Interviewer: The target is an anti-sigma factor antagonist from Lachnospiraceae: MDACYKIVRKNLILSIGPELDHHEANKLRQISDEQLRRSRARNIILDFSVTDFMDSAGVGMIIGRYKEANLRGGRVCVVNAGRPIRKLMEISGLYKLVYEYDSLDEALDNL

The starting minibinder is: SVERDISLIKAIIAAIVYESDPETREEKLEEAAEVLAENVSRESVEEFIEMDEDEVDEMVEELAEEVDGLDPDDAREAVKELQKEFREVLRRR

Here is the predicted structure of the unmutated complex.
């Protein structure tokens, strides 16, 4: 059974599905709220390796995680983003709020 | 699809409104219109342009619900500005 999250040191890693829509955003928000409360994680890593689409609910989730991580002194990172997601992040300016790494390993090395 | 294209346009509006200062928002929306016109169908752009006041109101309500802290008046202005910018893009093409 694949879990959609894991914790590595201070990092809560969220594995995002093929589409970051209202349902996926709500699920991931709920999971991250619980896991941040139960652990010492401060950073949130959003793994977009299989994601090729997101809508405004997804944007809302990213912004919400940015606010939550900042309250804890951490940051939000995006990893493994394919071309559609990277283009959205660039056009929208969301990279001003969150960090980007090409891979999960790179993010873990720098956090 | 047109539905998926509109969802992408909504996502871009939400992020720009949340992230940008009012002074720079218009320029960012102009730039976004250029890029979006190359990444969504002309039919989707035309459908977005032709939204009436009730449709704009509904979109703004959805955005404000989905993005905590998003100012609905700013979102409304951004939707209308993007409609204007898309009209300019289509006129040039």

Where do they meet?

Designer: The binder's first helix lies along a largely nonpolar target surface that includes Phe53, Ile63, Leu88, Ile91, Leu94 and Leu97. Its second helix reaches target Ile91, while binder residues 66 to 68 meet target Ser56, Ala57, Gly60 and Lys67. None of these binders has been made or tested, so every structure and binding effect is a prediction.

Interviewer: Each step mutates the current lead. What does A11S do?

Designer: Computed binding goes down. Binder Ala11, in the first helix, rests against target Asp55. Serine keeps that contact and adds hydrogen bonds to the backbone of target Asp55 and Ser56, but these may not repay the cost of burying a hydroxyl.

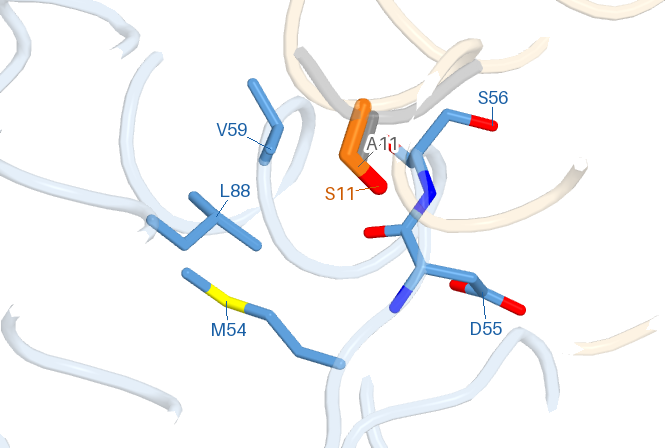
A11S beside target Asp55 and Ser56, with the old side chain gray, the new one orange and target residues blue. Each close-up shows one of several predicted models, with close polar atoms joined by dashes; some don't hold up in repeat predictions, and the text doesn't count them.

Interviewer: And A14F?

Designer: It is computed to be strongly unfavorable. Binder Ala14 only grazes target Ser56 and Val59, and phenylalanine yields no reliable model of the complex. There is probably no room for a ring.

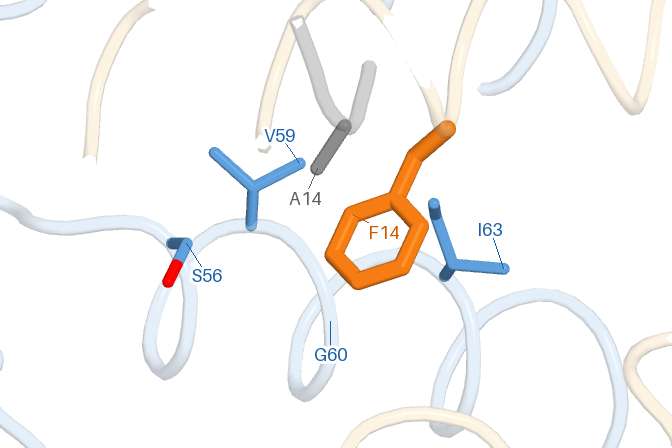
A14F with target Ser56, Val59, Gly60 and Ile63.

Interviewer: What about S7N with E19F?

Designer: The pair lowers computed binding. Binder Asn7 settles against target Asp55, which serine only brushed. Binder Phe19 trades glutamate's salt bridge to target Lys96 for contact with Ile63, Gly93, Leu94 and Leu97. Binder Ala15, Ile16 and Tyr18 all lose contacts, suggesting a displaced helix, though neither mutation can be blamed alone.

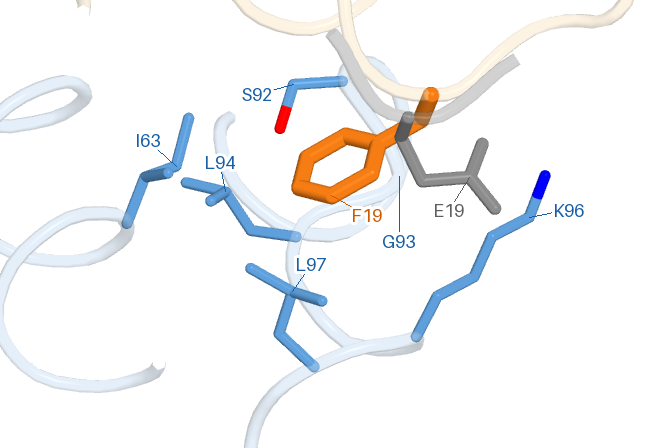
E19F with target Ile63, Gly93, Leu94, Lys96 and Leu97.

Interviewer: How does A32M fare?

Designer: Computed binding drops. In the binder's second helix, methionine leans on target Ile91, which alanine hardly reached. That added nonpolar contact doesn't explain the loss.

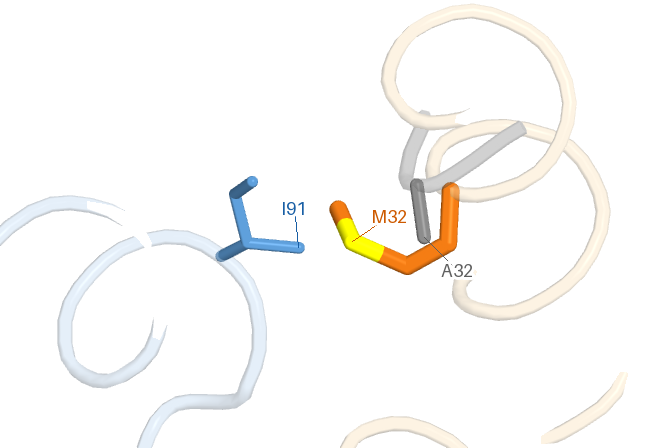
A32M beside target Ile91.

Interviewer: And A11Y?

Designer: Computed binding falls sharply, and no dependable pose emerges. Tyrosine is presumably too large for the space that alanine fills against target Asp55.

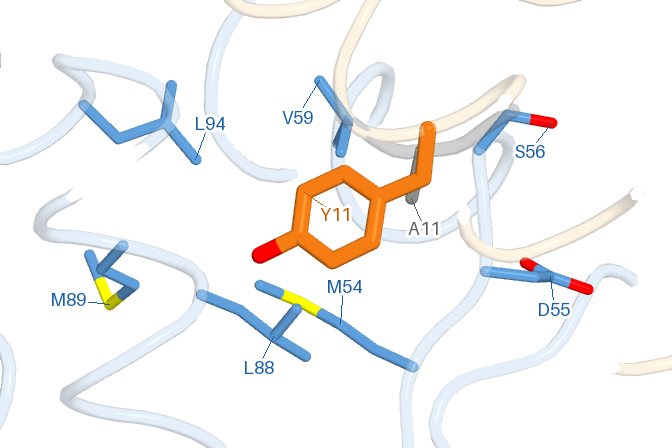
A11Y with target Asp55, Val59 and Leu88.

Interviewer: What happens with A11V and E66Y?

Designer: Together they are computed to be unfavorable. Binder Val11 reaches beyond target Asp55 to Val59 and Leu88, while binder Ile12 loses target Leu88 and binder Ile16 loses target Ser92. Binder Tyr66 gains contact with target His22 but gives up glutamate's hydrogen bond to Ser56. Either crowding or that lost bond could be responsible.

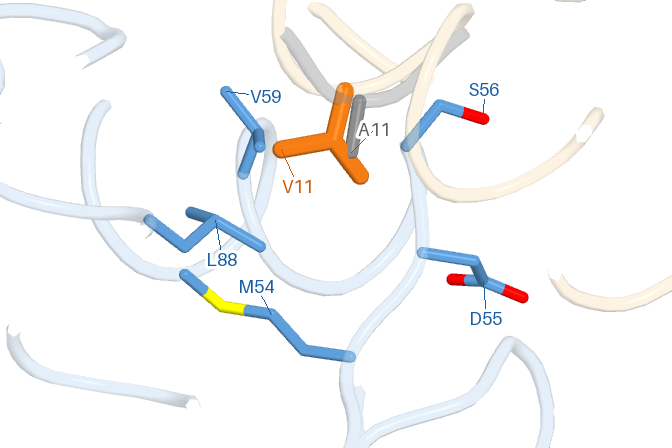
A11V with target Asp55, Val59 and Leu88.

Interviewer: And R4D with V35M?

Designer: Computed binding goes down steeply, with no trustworthy pose. Binder Arg4 had paired with target Glu19 and lain against Phe53, while binder Val35 touched target Ile91. Aspartate could repel target Glu19, but methionine's share of the loss is unknown.

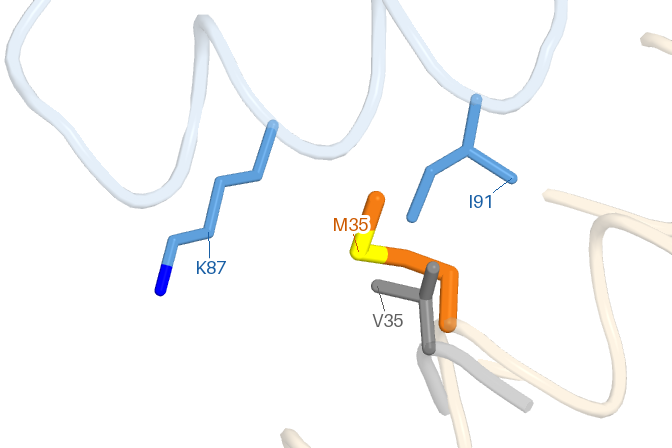
V35M with target Lys87 and Ile91.

Interviewer: What of S7A with V35Q?

Designer: Computed binding goes up, and this becomes the current lead. Binder Ala7 sits against target Phe53, which serine only skimmed, and binder Gln35 keeps valine's contact with target Ile91. A methyl group plausibly suits the aromatic ring and also favors the helix, but the credit belongs to the pair.

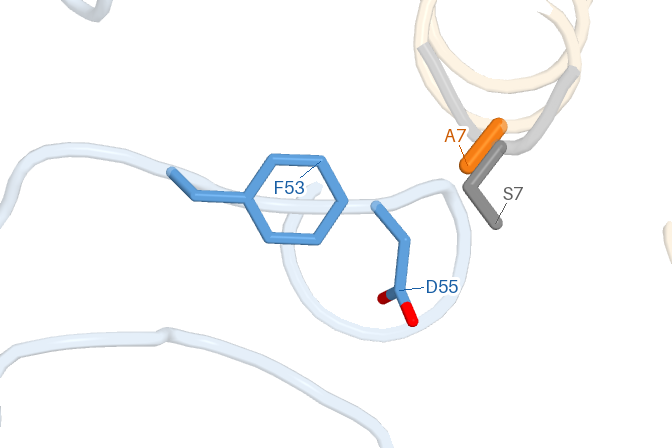
S7A with target Phe53 and Asp55.

Interviewer: Then E66D?

Designer: It is computed to be favorable, so it joins the current lead. Glutamate, in the binder's fourth helix, hydrogen-bonded to target Ser56. Aspartate keeps that bond and adds bonds to target His22 and the Ala57 backbone, although binder Lys10 loses contact with target Ser56. The shorter side chain seems to position its carboxylate better among these donors.

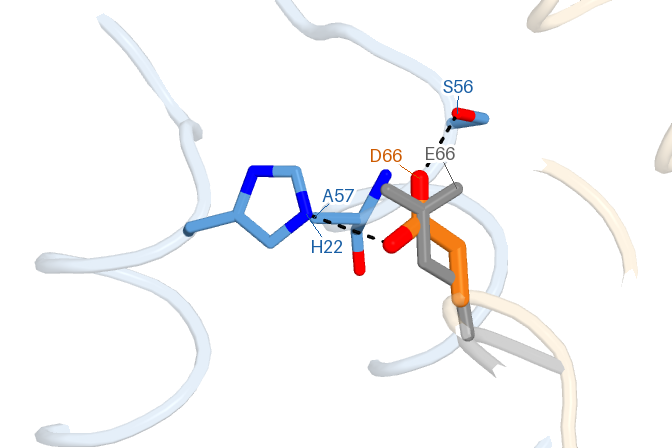
E66D with target His22, Ser56 and Ala57.

Interviewer: What does A32R do?

Designer: It brings computed binding down. Unlike alanine, arginine lies firmly against target Ile91 and hydrogen-bonds to its backbone, but it also puts positive charge near target Lys96. Repulsion may contribute, yet neutral methionine lost ground too, so this position may simply prefer a small residue.

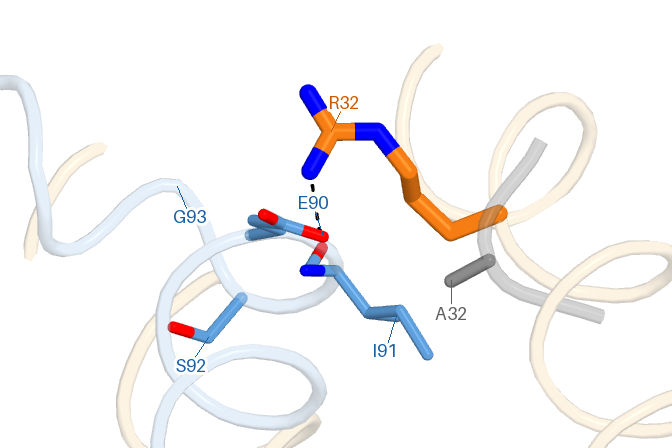
A32R with target Glu90, Ile91, Ser92 and Gly93.

Interviewer: And K10S with I16H?

Designer: Computed binding is essentially unchanged, so neither is kept. Binder position 10 only grazes target Ser56, as lysine or serine. Binder His16 retains isoleucine's contact with target Ser92 and adds a hydrogen bond to the Ile91 backbone, without a net benefit.

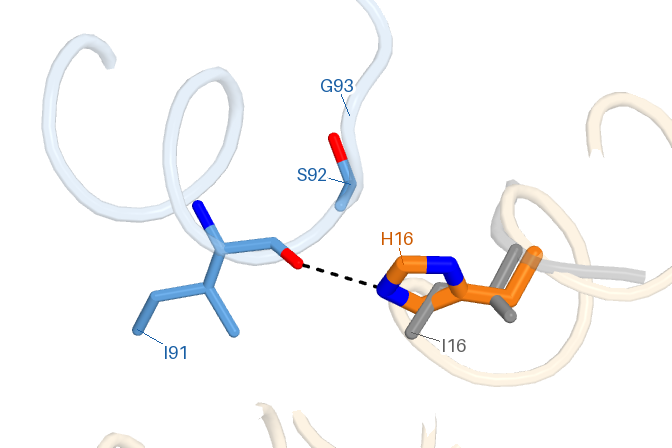
I16H with target Ile91, Ser92 and Gly93.

Interviewer: How about A7G with Y18V?

Designer: That combination is computed to be very unfavorable. Binder Gly7 loses alanine's firm contact with target Phe53 and may loosen the helix. Binder Tyr18 had spanned target Ile63, Lys67 and Leu97, whereas valine reaches only Ile63. Binder Asp68 also loses its backbone hydrogen bond with target Lys67. Both mutations could contribute.

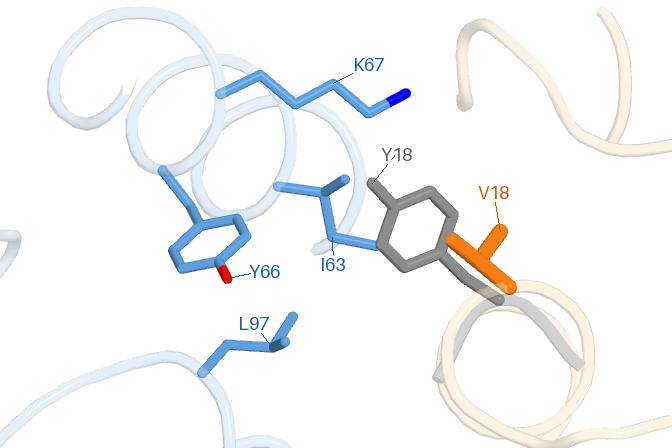
Y18V with target Ile63, Tyr66, Lys67 and Leu97.

Interviewer: And R4M?

Designer: Computed binding drops a long way. In the current lead, binder Arg4 forms salt bridges with target Glu19 and Asp52. Methionine keeps the contact with target Phe53 but loses those bridges, which suggests that the positive charge matters greatly.

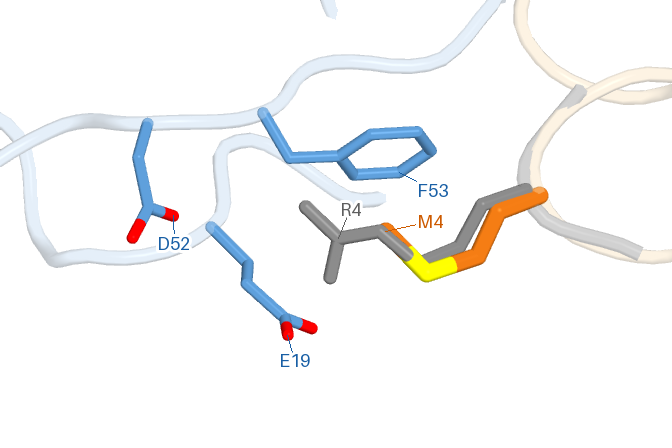
R4M with target Glu19, Asp52 and Phe53.

Interviewer: What about A11R?

Designer: It is computed to be highly unfavorable, and the complex cannot be modelled with confidence. Arginine might seem a natural partner for target Asp55, but like tyrosine it probably cannot fit where alanine sits.

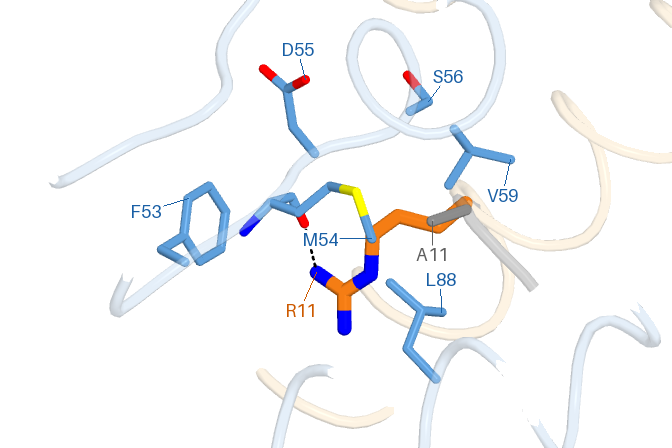
A11R with target Phe53, Asp55, Val59 and Leu88.

Interviewer: And L8S with D73E?

Designer: Computed binding holds about level, and the current lead stays. Binder Ser8 gives up leucine's contact with target Leu88 and only brushes Phe53. Position 73, in the binder's fifth helix, has no lasting target contact either way. The leucine contact may therefore be dispensable.

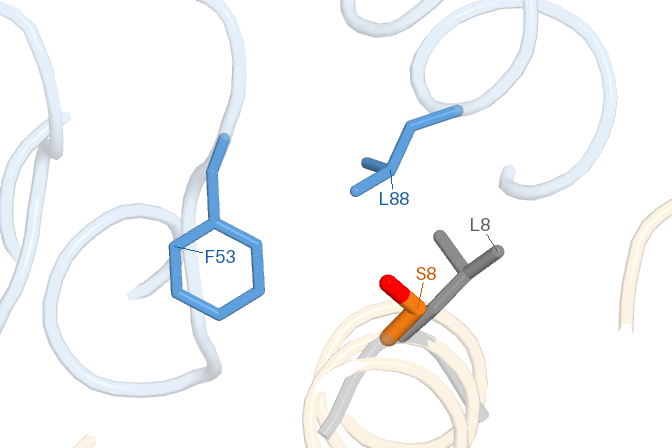
L8S with target Phe53 and Leu88.

Interviewer: What does E19H do?

Designer: Computed binding rises, and the mutation is carried forward. Binder position 19 gives up its salt bridge to target Lys96, but histidine hydrogen-bonds to the target Ser92 backbone and nestles against Gly93 and Leu97. Binder Val67 also gains contact with target Gly60. A compact polar ring seems to suit this mix of exposed backbone and nonpolar surface, and phenylalanine could not make that bond.

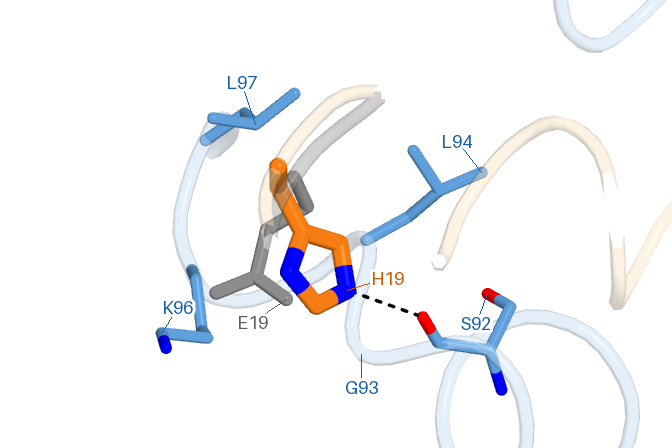
E19H with target Ser92, Gly93, Lys96 and Leu97.

Interviewer: And Y18L?

Designer: Here computed binding goes down. Like valine, leucine keeps target Ile63 but misses Lys67 and Leu97, and binder Asp68 again loses its backbone bond with target Lys67. Tyrosine's long, flat side chain appears necessary to span this patch.

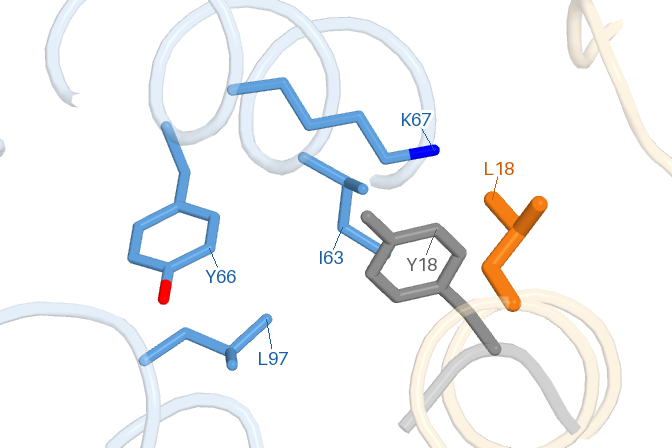
Y18L with target Ile63, Tyr66, Lys67 and Leu97.

Interviewer: How does I12V fare?

Designer: It leaves computed binding much the same and is not adopted. Valine keeps target Ile91 and Ser92 but no longer reaches Leu88. Binder Leu36 gains contact with target Ile91, perhaps compensating.

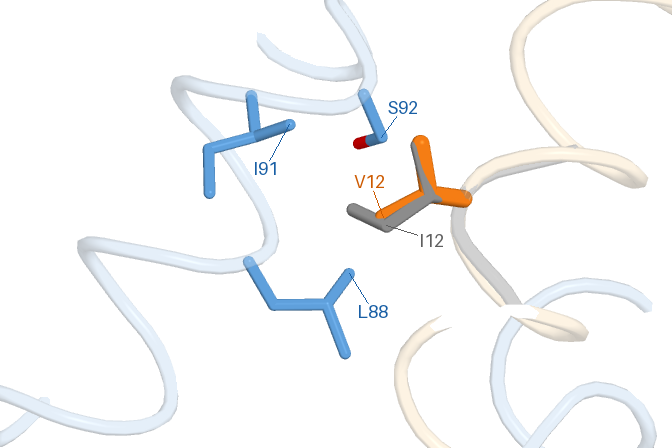
I12V with target Leu88, Ile91 and Ser92.

Interviewer: And N39F?

Designer: It is computed to be roughly neutral, so the current lead stands. Asparagine, in the binder's second helix, scarcely reached target Lys87 and Ile91. Phenylalanine rests against Lys87, and binder Leu36 gains target Ile91, but binder Val67 loses target Gly60. These changes may cancel.

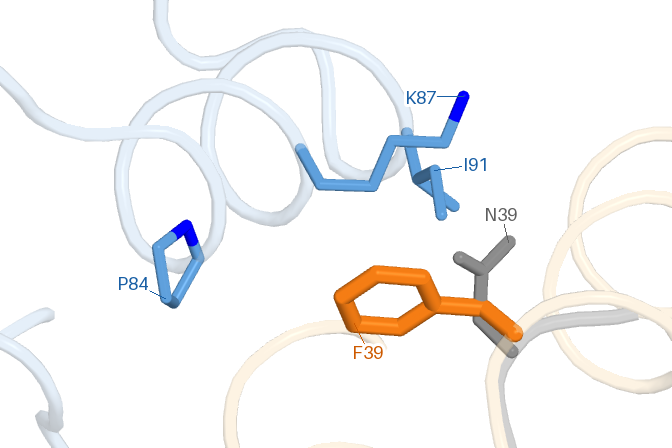
N39F with target Pro84, Lys87 and Ile91.

Interviewer: Which design comes out best overall?

Designer: The one carrying S7A, E19H, V35Q and E66D. Its interface is modelled with confidence, and its computed binding is far above that of the start. Its sequence is: SVERDIALIKAIIAAIVYHSDPETREEKLEEAAEQLAENVSRESVEEFIEMDEDEVDEMVEELAEDVDGLDPDDAREAVKELQKEFREVLRRR

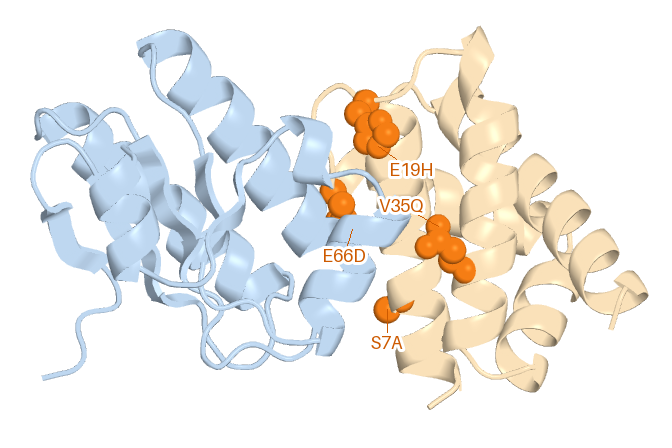
The final complex, with the target pale blue, the binder pale orange and the side chains that differ from the start as orange spheres.

Interviewer: So what does this target want from a binder?

Designer: The predictions favor a closely fitting first helix with polar anchors around it. On the binder, they favor arginine at 4 for target Glu19 and Asp52, and tyrosine at 18 across target Ile63, Lys67 and Leu97. Histidine at 19 suits the target Ser92 backbone, and aspartate at 66 suits target His22, Ser56 and Ala57. Alanine is preferred at binder positions 11, 14 and 32, while the support for Ala7 and Gln35 applies only to the pair. Binder positions 8, 10, 12, 16 and 39 look more tolerant.

The predictions argue against bulk at 11, 14 or 32, a hydroxyl at 11, removing the positive charge at 4, and shortening the side chain at 18. Extra contacts alone often fail to raise computed binding, and seem to help only where the side chain fits without disturbing its neighbors.